Engineer: The target is ribonuclease P protein subunit p14 from Syngnathus: MNPESTDEPIVYRSVVLKDVAPYQYMKVCLVLEDKSTKVSEVDLKYFIISGLKSLHGEVGAALHFDVFKYDEDTLTAFLRVSKSGLVKLWSSLTLLGFYNNQCCAFRVLQVSPFLLSLTGNSRELELD

The starting design is a 91-residue minibinder: GRSRAELLAELKRMYRRRAERRVREAAEILRRQQREEAERGGSPEEVEREAEAAYRELLATAREALPVLFPQLEGLSAEEIRRRIAGFRSQ

Predicted structure:
Amino acid sequence: MNPESTDEPIVYRSVVLKDVAPYQYMKVCLVLEDKSTKVSEVDLKYFIISGLKSLHGEVGAALHFDVFKYDEDTLTAFLRVSKSGLVKLWSSLTLLGFYNNQCCAFRVLQVSPFLLSLTGNSRELELD
Amino acid sequence: GRSRAELLAELKRMYRRRAERRVREAAEILRRQQREEAERGGSPEEVEREAEAAYRELLATAREALPVLFPQLEGLSAEEIRRRIAGFRSQ
């Protein structure tokens, strides 16, 4: 191992990549009081949009995010959002507490600027 | 029983407590993910600094959002407030 100061070249590259990365990826799970409740991908997206709008106004409603993978059986979703929008999205997921008058919670499982880091198994995150 | 105003105040306290807990959990998730990345060539000190900054930003954002949320609860009946309190306790 060449001791070219791991502080300068490695840290610089990591910081630069994070600063210019356009997106953040989140793996989240919606936990509902009634486990028999069905939530489609469309329902999930509108629920999150409603939280963004109610908590952050028109800036929140304009926040673009994608649900690019969703398992309706486990209510596990993979979200993509701009780096600048991560905190608004995350805070909205944190404060959303009721879905159709039943108690809920979003559990944020992973957050990363790199899609493949969201799981230990890259096959779980197959893209089209 | 308890008046609607007392129940509403309790529900608001539960929202605050949950928000603070979840923001702490978010900081831990971010710290863990950044440490895994740092082990591949990053800086542990930068990981801690980034995690602390994210915690502060998430906490501040949640605190700004709670006053926007609370008026939306004012229209709830005492019965609906009781149900929500029970839902928080079951979670």
């Amino acid at each position: 191992m060449n001791p070219e100061s791991t502080d300068e070249p490695i840290v610089y590259r990591s910081v630069v990549l994070k600063d210019v990365a356009p997106y953040q990826y989140m793996k989240v799970c919606l936990v509902l009081e009634d486990k028999s409740t069905k939530v489609s991908e469309v329902d999930l997206k509108y629920f999150i949009i409603s939280g963004l709008k109610s908590l952050h106004g028109e800036v929140g409603a304009a926040l673009h995010f994608d649900v690019f993978k969703y398992d309706e059986d486990t209510l596990t979703a993979f979200l993509r959002v701009s780096k600048s929008g991560l905190v608004k999205l995350w805070s909205s997921l944190t404060l959303l507490g009721f879905y159709n008058n039943q108690c809920c919670a979003f559990r944020v499982l992973q957050v990363s600027p790199f899609l493949l880091s969201l799981t230990g198994n890259s096959r779980e995150l197959e893209l089209d | 029983g308890r008046s609607r105003a007392e129940l509403l105040a309790e529900l608001k306290r539960m929202y605050r407590r949950r928000a603070e807990r979840r923001v702490r959990e978010a900081a831990e998730i971010l710290r863990r993910q950044q440490r895994e990345e740092a082990e591949r060539g990053g800086s542990p000190e930068e990981v801690e600094r980034e995690a602390e900054a994210a915690y502060r930003e998430l906490l501040a954002t949640a605190r700004e959002a709670l006053p926007v949320l609370f008026p939306q609860l004012e229209g709830l009946s005492a019965e609906e407030i009781r149900r929500r309190i029970a839902g928080f306790r079951s979670q």

How does it sit?

Analyst: Helix 1 runs across target W90, T94 and the strand from C104 to Q110. Helix 2 covers target L55, V87 and S91, while helix 3 and the tail reach F98 and C103. All structures and outcomes here are computed, with no experiment behind them.

Engineer: What do the binder mutations R18→K and Q72→E do?

Analyst: They are predicted to weaken binding greatly, leaving no reliable pose. R18 hydrogen-bonds to the target backbone at L96 and C104, and Q72 at S54. Lysine has fewer donors and glutamate's side chain has none, so either could be responsible.

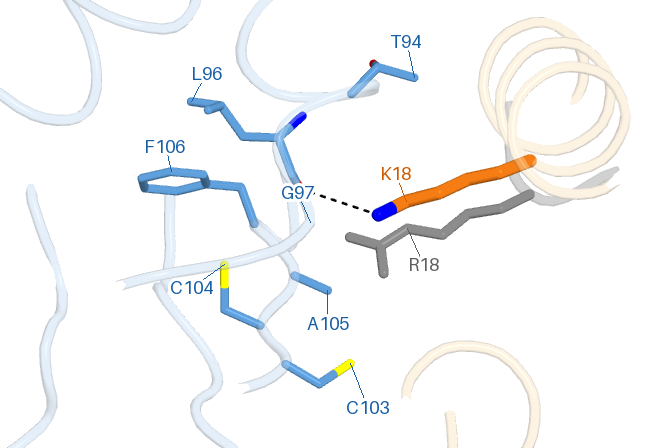
R18→K near target L96 and C104, with the old side chain gray, the new one orange and target residues blue. Only one of the repeated predictions is pictured each time, with dashes for its possible hydrogen bonds; the discussion ignores those that don't recur across predictions.

Engineer: And L30→K with L66→Q?

Analyst: This candidate is far inferior by the score and has no dependable placement. L30 rests on target W90, while L66 only grazes L95. Putting a charge against tryptophan's broad face may be the costlier change.

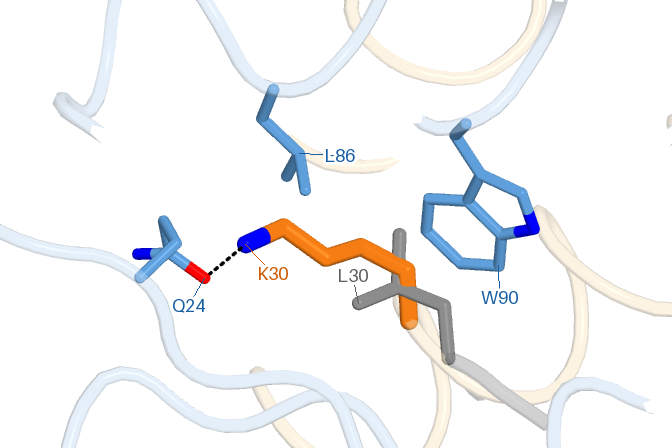
L30→K beside target W90.

Engineer: What about Q33→Y and Q91→L?

Analyst: Predicted binding strengthens greatly, making this the incumbent. Where Q33 hardly reaches the target, Y33 lies against S112 and P113. L91 trades a backbone hydrogen bond to target C103 for packing on V31, C103 and C104. Both plausibly bury more nonpolar surface, but the pose also shifts, and neither earns the credit alone.

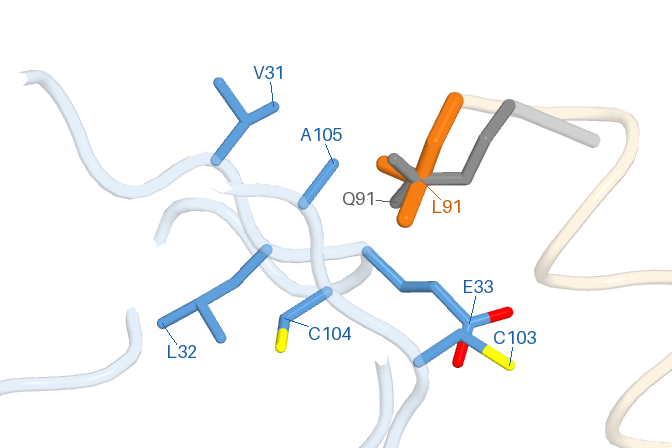
Q91→L near target V31, C103 and C104.

Engineer: From there, E37→L and T61→D?

Analyst: The pair is superior by the score and carries forward. L37 keeps the contact with target P113 and adds F114, a nonpolar patch that should suit leucine. D61 gives up threonine's packing on target S91, but meets H56 and V87 and forms a salt bridge with K88.

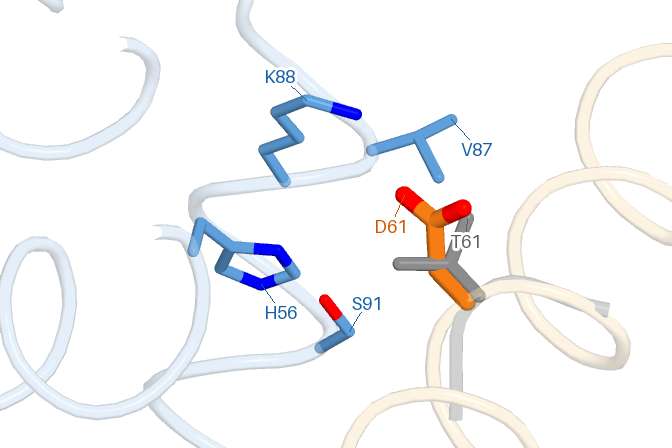
T61→D near target H56, V87 and K88.

Engineer: How do E57→A and S90→A fare?

Analyst: The score is essentially level, so the incumbent stays. Alanine at 57 still touches target V87, suggesting the acid is dispensable. Binder S90 has only a faint contact with target E33 to lose.

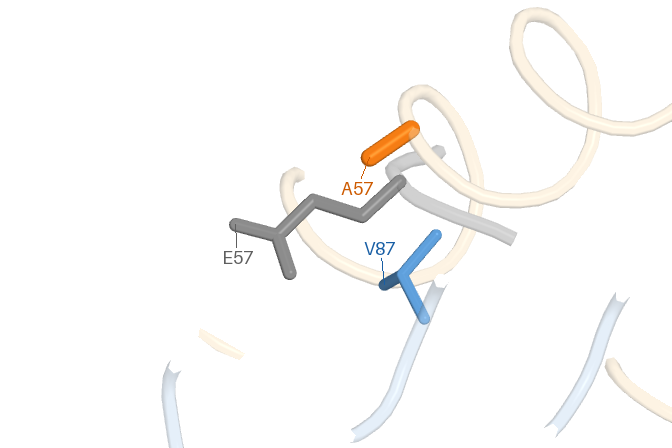
E57→A beside target V87.

Engineer: A62→V with L91→Q?

Analyst: Predicted binding hardly moves, and neither is kept. Valine packs against target S91 and T94, where alanine has little reach, while Q91 loses leucine's hold on V31, C103 and C104. A gain and a loss may cancel.

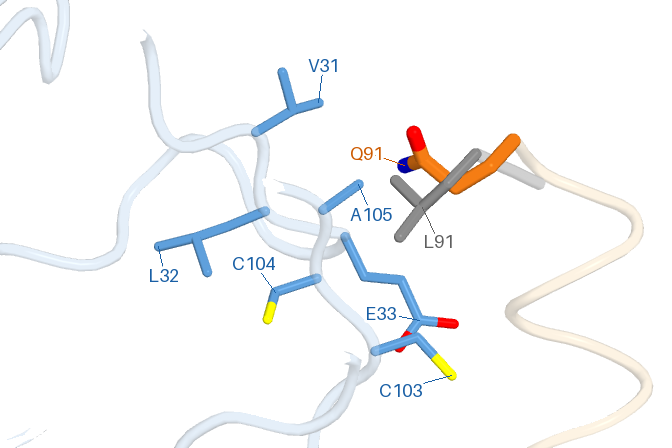
L91→Q near target V31, C103 and C104.

Engineer: Take E25→Q, L58→E, Q72→L and L91→W together.

Analyst: They are far inferior by the score, with no trustworthy pose. L58 nestles against target V87, W90 and S91, where a buried acid would probably be costly. Tryptophan might also crowd the site at target C103. E25 and Q72 have only marginal contacts.

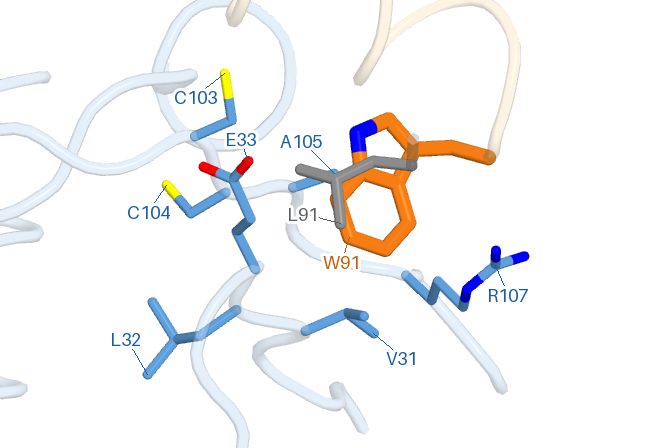
L91→W near target V31, C103 and C104.

Engineer: What happens with R22→S and Y33→L?

Analyst: Binding is predicted to weaken. S22 hydrogen-bonds to target T94 and removes a positive charge close to R107, but also loses arginine's packing there. L33 keeps target S112 and P113, yet gives up V111 and the hydrogen bond to Q24. Tyrosine's reach and hydroxyl may both matter.

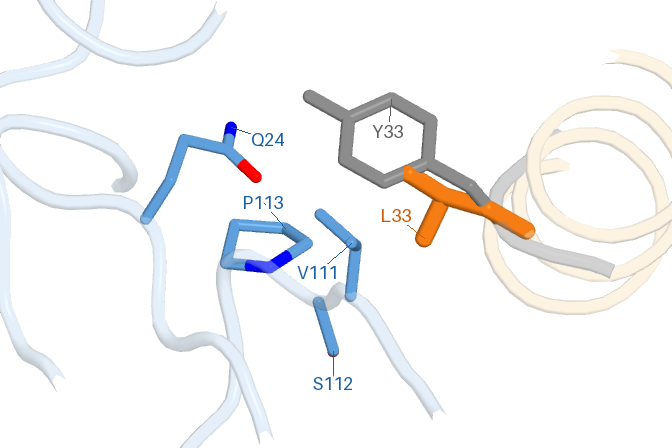
Y33→L near target Q24, V111 and P113.

Engineer: And E36→F with E50→M?

Analyst: By the score, this is much inferior. E36 hydrogen-bonds to target S112 and S117, which phenylalanine cannot do, and the ring contacts L125 instead. M50 loses the salt bridge to target K83. Both remove an acid from complementary partners.

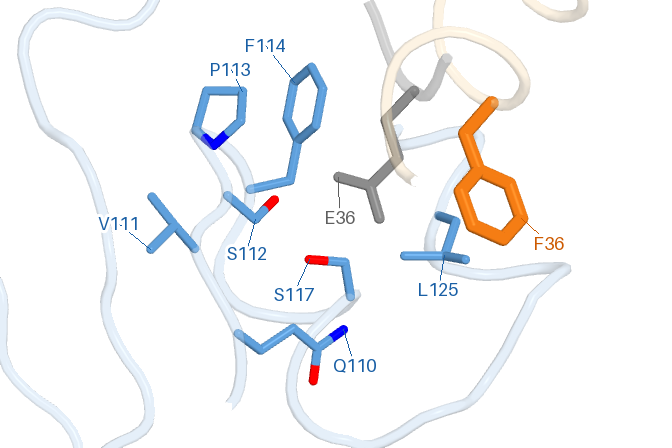
E36→F near target S112, S117 and L125.

Engineer: Suppose we take A19→I, I29→Y, D61→Q and Q72→L.

Analyst: Predicted binding weakens sharply, and the pose becomes uncertain. I29 fits among target W90, V108, Q110 and V111, perhaps too snugly for tyrosine. Q61 also lacks the charge to pair with target K88. Positions 19 and 72 make little contact beforehand, and no single cause can be separated.

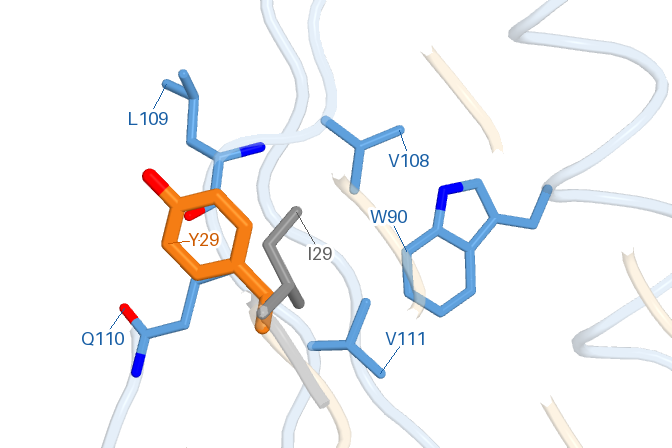
I29→Y near target W90 and V108, with the variant laid onto the earlier pose.

Engineer: R22→F and E36→R?

Analyst: The result is far inferior by the score. F22 keeps target T94 but loses R107, and R36 leaves the serines for target E126. The pose shifts, and binder I29 comes off W90 and V108, so the disruption spreads beyond the mutated sites.

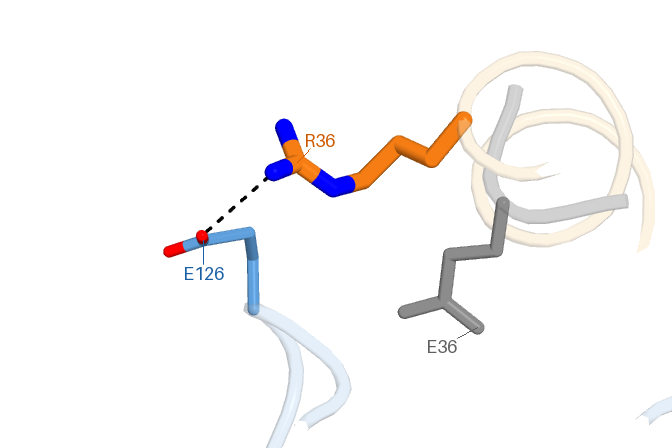
E36→R near target E126, with the old binder laid onto the new pose.

Engineer: What of L30→T and E36→I?

Analyst: A large weakening of binding is predicted. The shorter T30 loses target W90, and I36 holds none of glutamate's partners. Every replacement at 36 so far loses the serine hydrogen bonds, though always alongside another mutation.

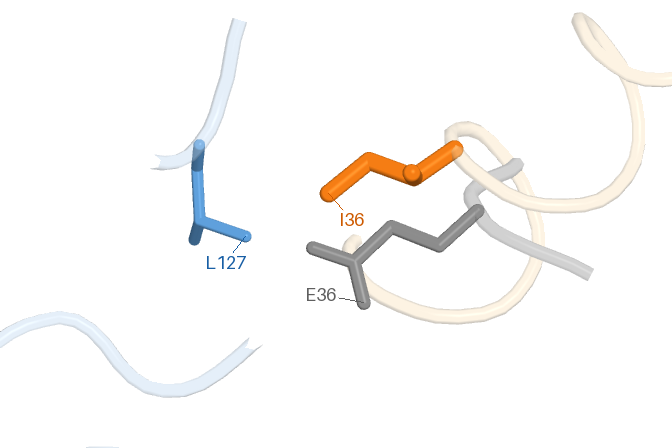
E36→I with target L127, the old binder laid onto the new pose.

Engineer: How about R40→V and Q72→T?

Analyst: These leave the score about even, and the incumbent stands. Valine packs on target F114 as arginine does, so the charge seems unnecessary. Either residue at 72 only brushes target S54.

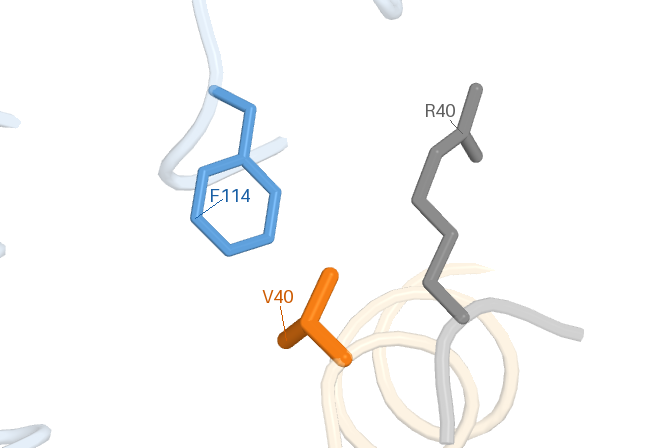
R40→V beside target F114.

Engineer: E25→F with R32→L?

Analyst: Together they are predicted to weaken binding substantially. E25 lies loosely near target R107, and R32 rests on Q110. Their replacements contact target L127 and L125 instead, and binder I29 loses Q110 too. Touching the target's tail apparently cannot replace contact with its strand.

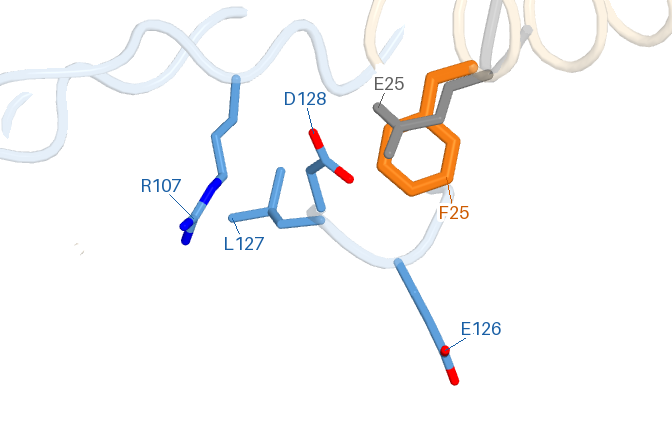
E25→F near target R107 and L127.

Engineer: And A26→I with L91→N?

Analyst: That candidate is markedly inferior by the score. I26 still meets target W90, while N91 only skims V31 and C104. Since glutamine at 91 is tolerated earlier, I suspect isoleucine is too bulky at 26, though the contacts don't establish that.

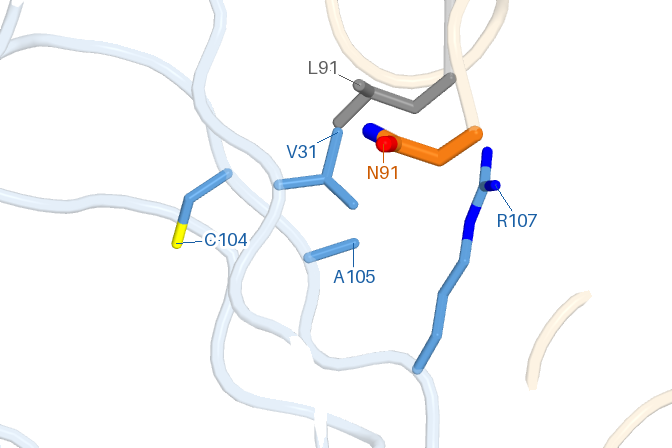
L91→N near target V31 and C104, with the old binder laid onto the new pose.

Engineer: Consider G42→M, V47→A, A62→V and E80→Q.

Analyst: They are predicted to strengthen binding, and all four enter the incumbent. Only V62 contacts the target steadily, filling space against S91 and T94, while binder L91 gains target L32. Valine is the plausible contributor, but the other three could act indirectly.

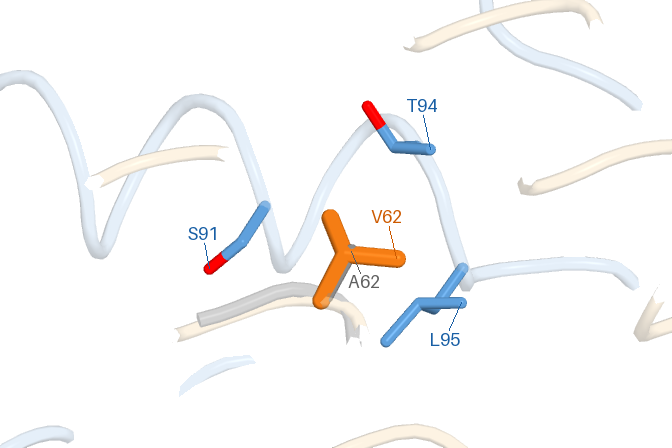
A62→V near target S91, T94 and L95.

Engineer: What about R18→Q, Y33→K, L37→F and L66→R?

Analyst: The set is far inferior by the score. Q18 loses target C104 and A105, and R66 loses L95. K33 keeps the hydrogen bond to target Q24 but drops S112, while F37 still meets P113. Binder D61 also loses its salt bridge, so several losses probably accumulate.

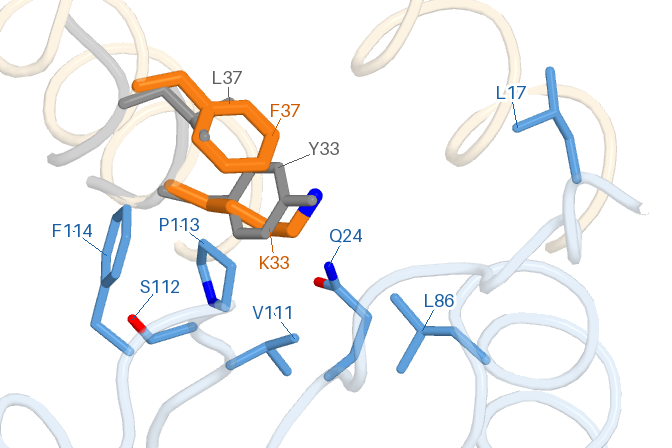
Y33→K and L37→F near target Q24, V111 and P113.

Engineer: And Y15→V, D61→T, R82→A and L91→Q?

Analyst: Predicted binding is about unchanged, so none is adopted. T61 exchanges the salt bridge with target K88 for packing on S91, and Q91 keeps only C103. Positions 15 and 82 have little or no contact to lose. New backbone hydrogen bonds, from binder R18 to L96 and Q72 to S54, may compensate.

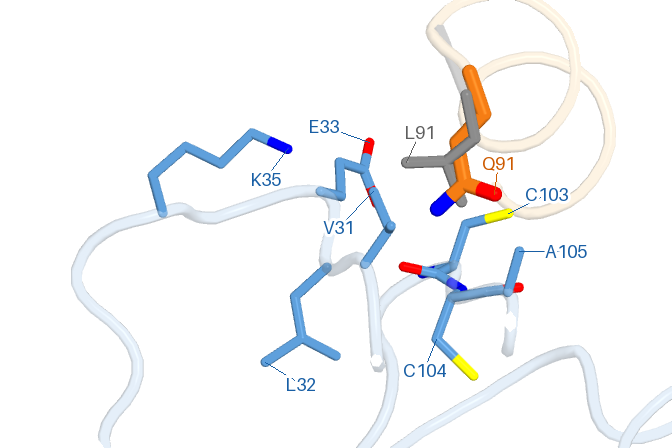
L91→Q near target V31, L32 and C103.

Engineer: Which design is best overall?

Analyst: The one carrying Q33→Y, E37→L, G42→M, V47→A, T61→D, A62→V, E80→Q and Q91→L. It is far superior to the start by the score, with a confidently predicted interface.

Its sequence is: GRSRAELLAELKRMYRRRAERRVREAAEILRRYQRELAERGMSPEEAEREAEAAYRELLADVREALPVLFPQLEGLSAEQIRRRIAGFRSL

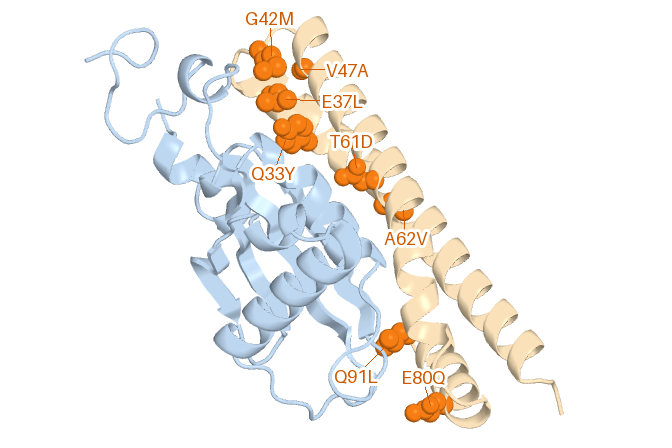
The whole final complex, target pale blue and binder pale orange, with side chains that differ from the start as orange spheres.

Engineer: So what does this target want from a binder?

Analyst: The predictions favor a nonpolar core around target W90: small A26, with aliphatic I29, L30 and L58, and V62 beside T94. They favor tyrosine at 33 reaching target Q24 and P113, with leucine at 37 alongside. The polar anchors appear to be binder R18 on the target backbone at C104 and E36 on S112, supported by R22 and R32 along the strand and E50 opposite K83.

Binder D61 and L91 fit their sites but appear replaceable, and positions 40, 57 and 72 tolerate some change. Because the mutations come in groups, these assignments remain inferences. The predictions argue against charge or extra bulk around target W90, replacing R18 or E36, and trading strand contacts for hydrophobic contacts with the target's tail.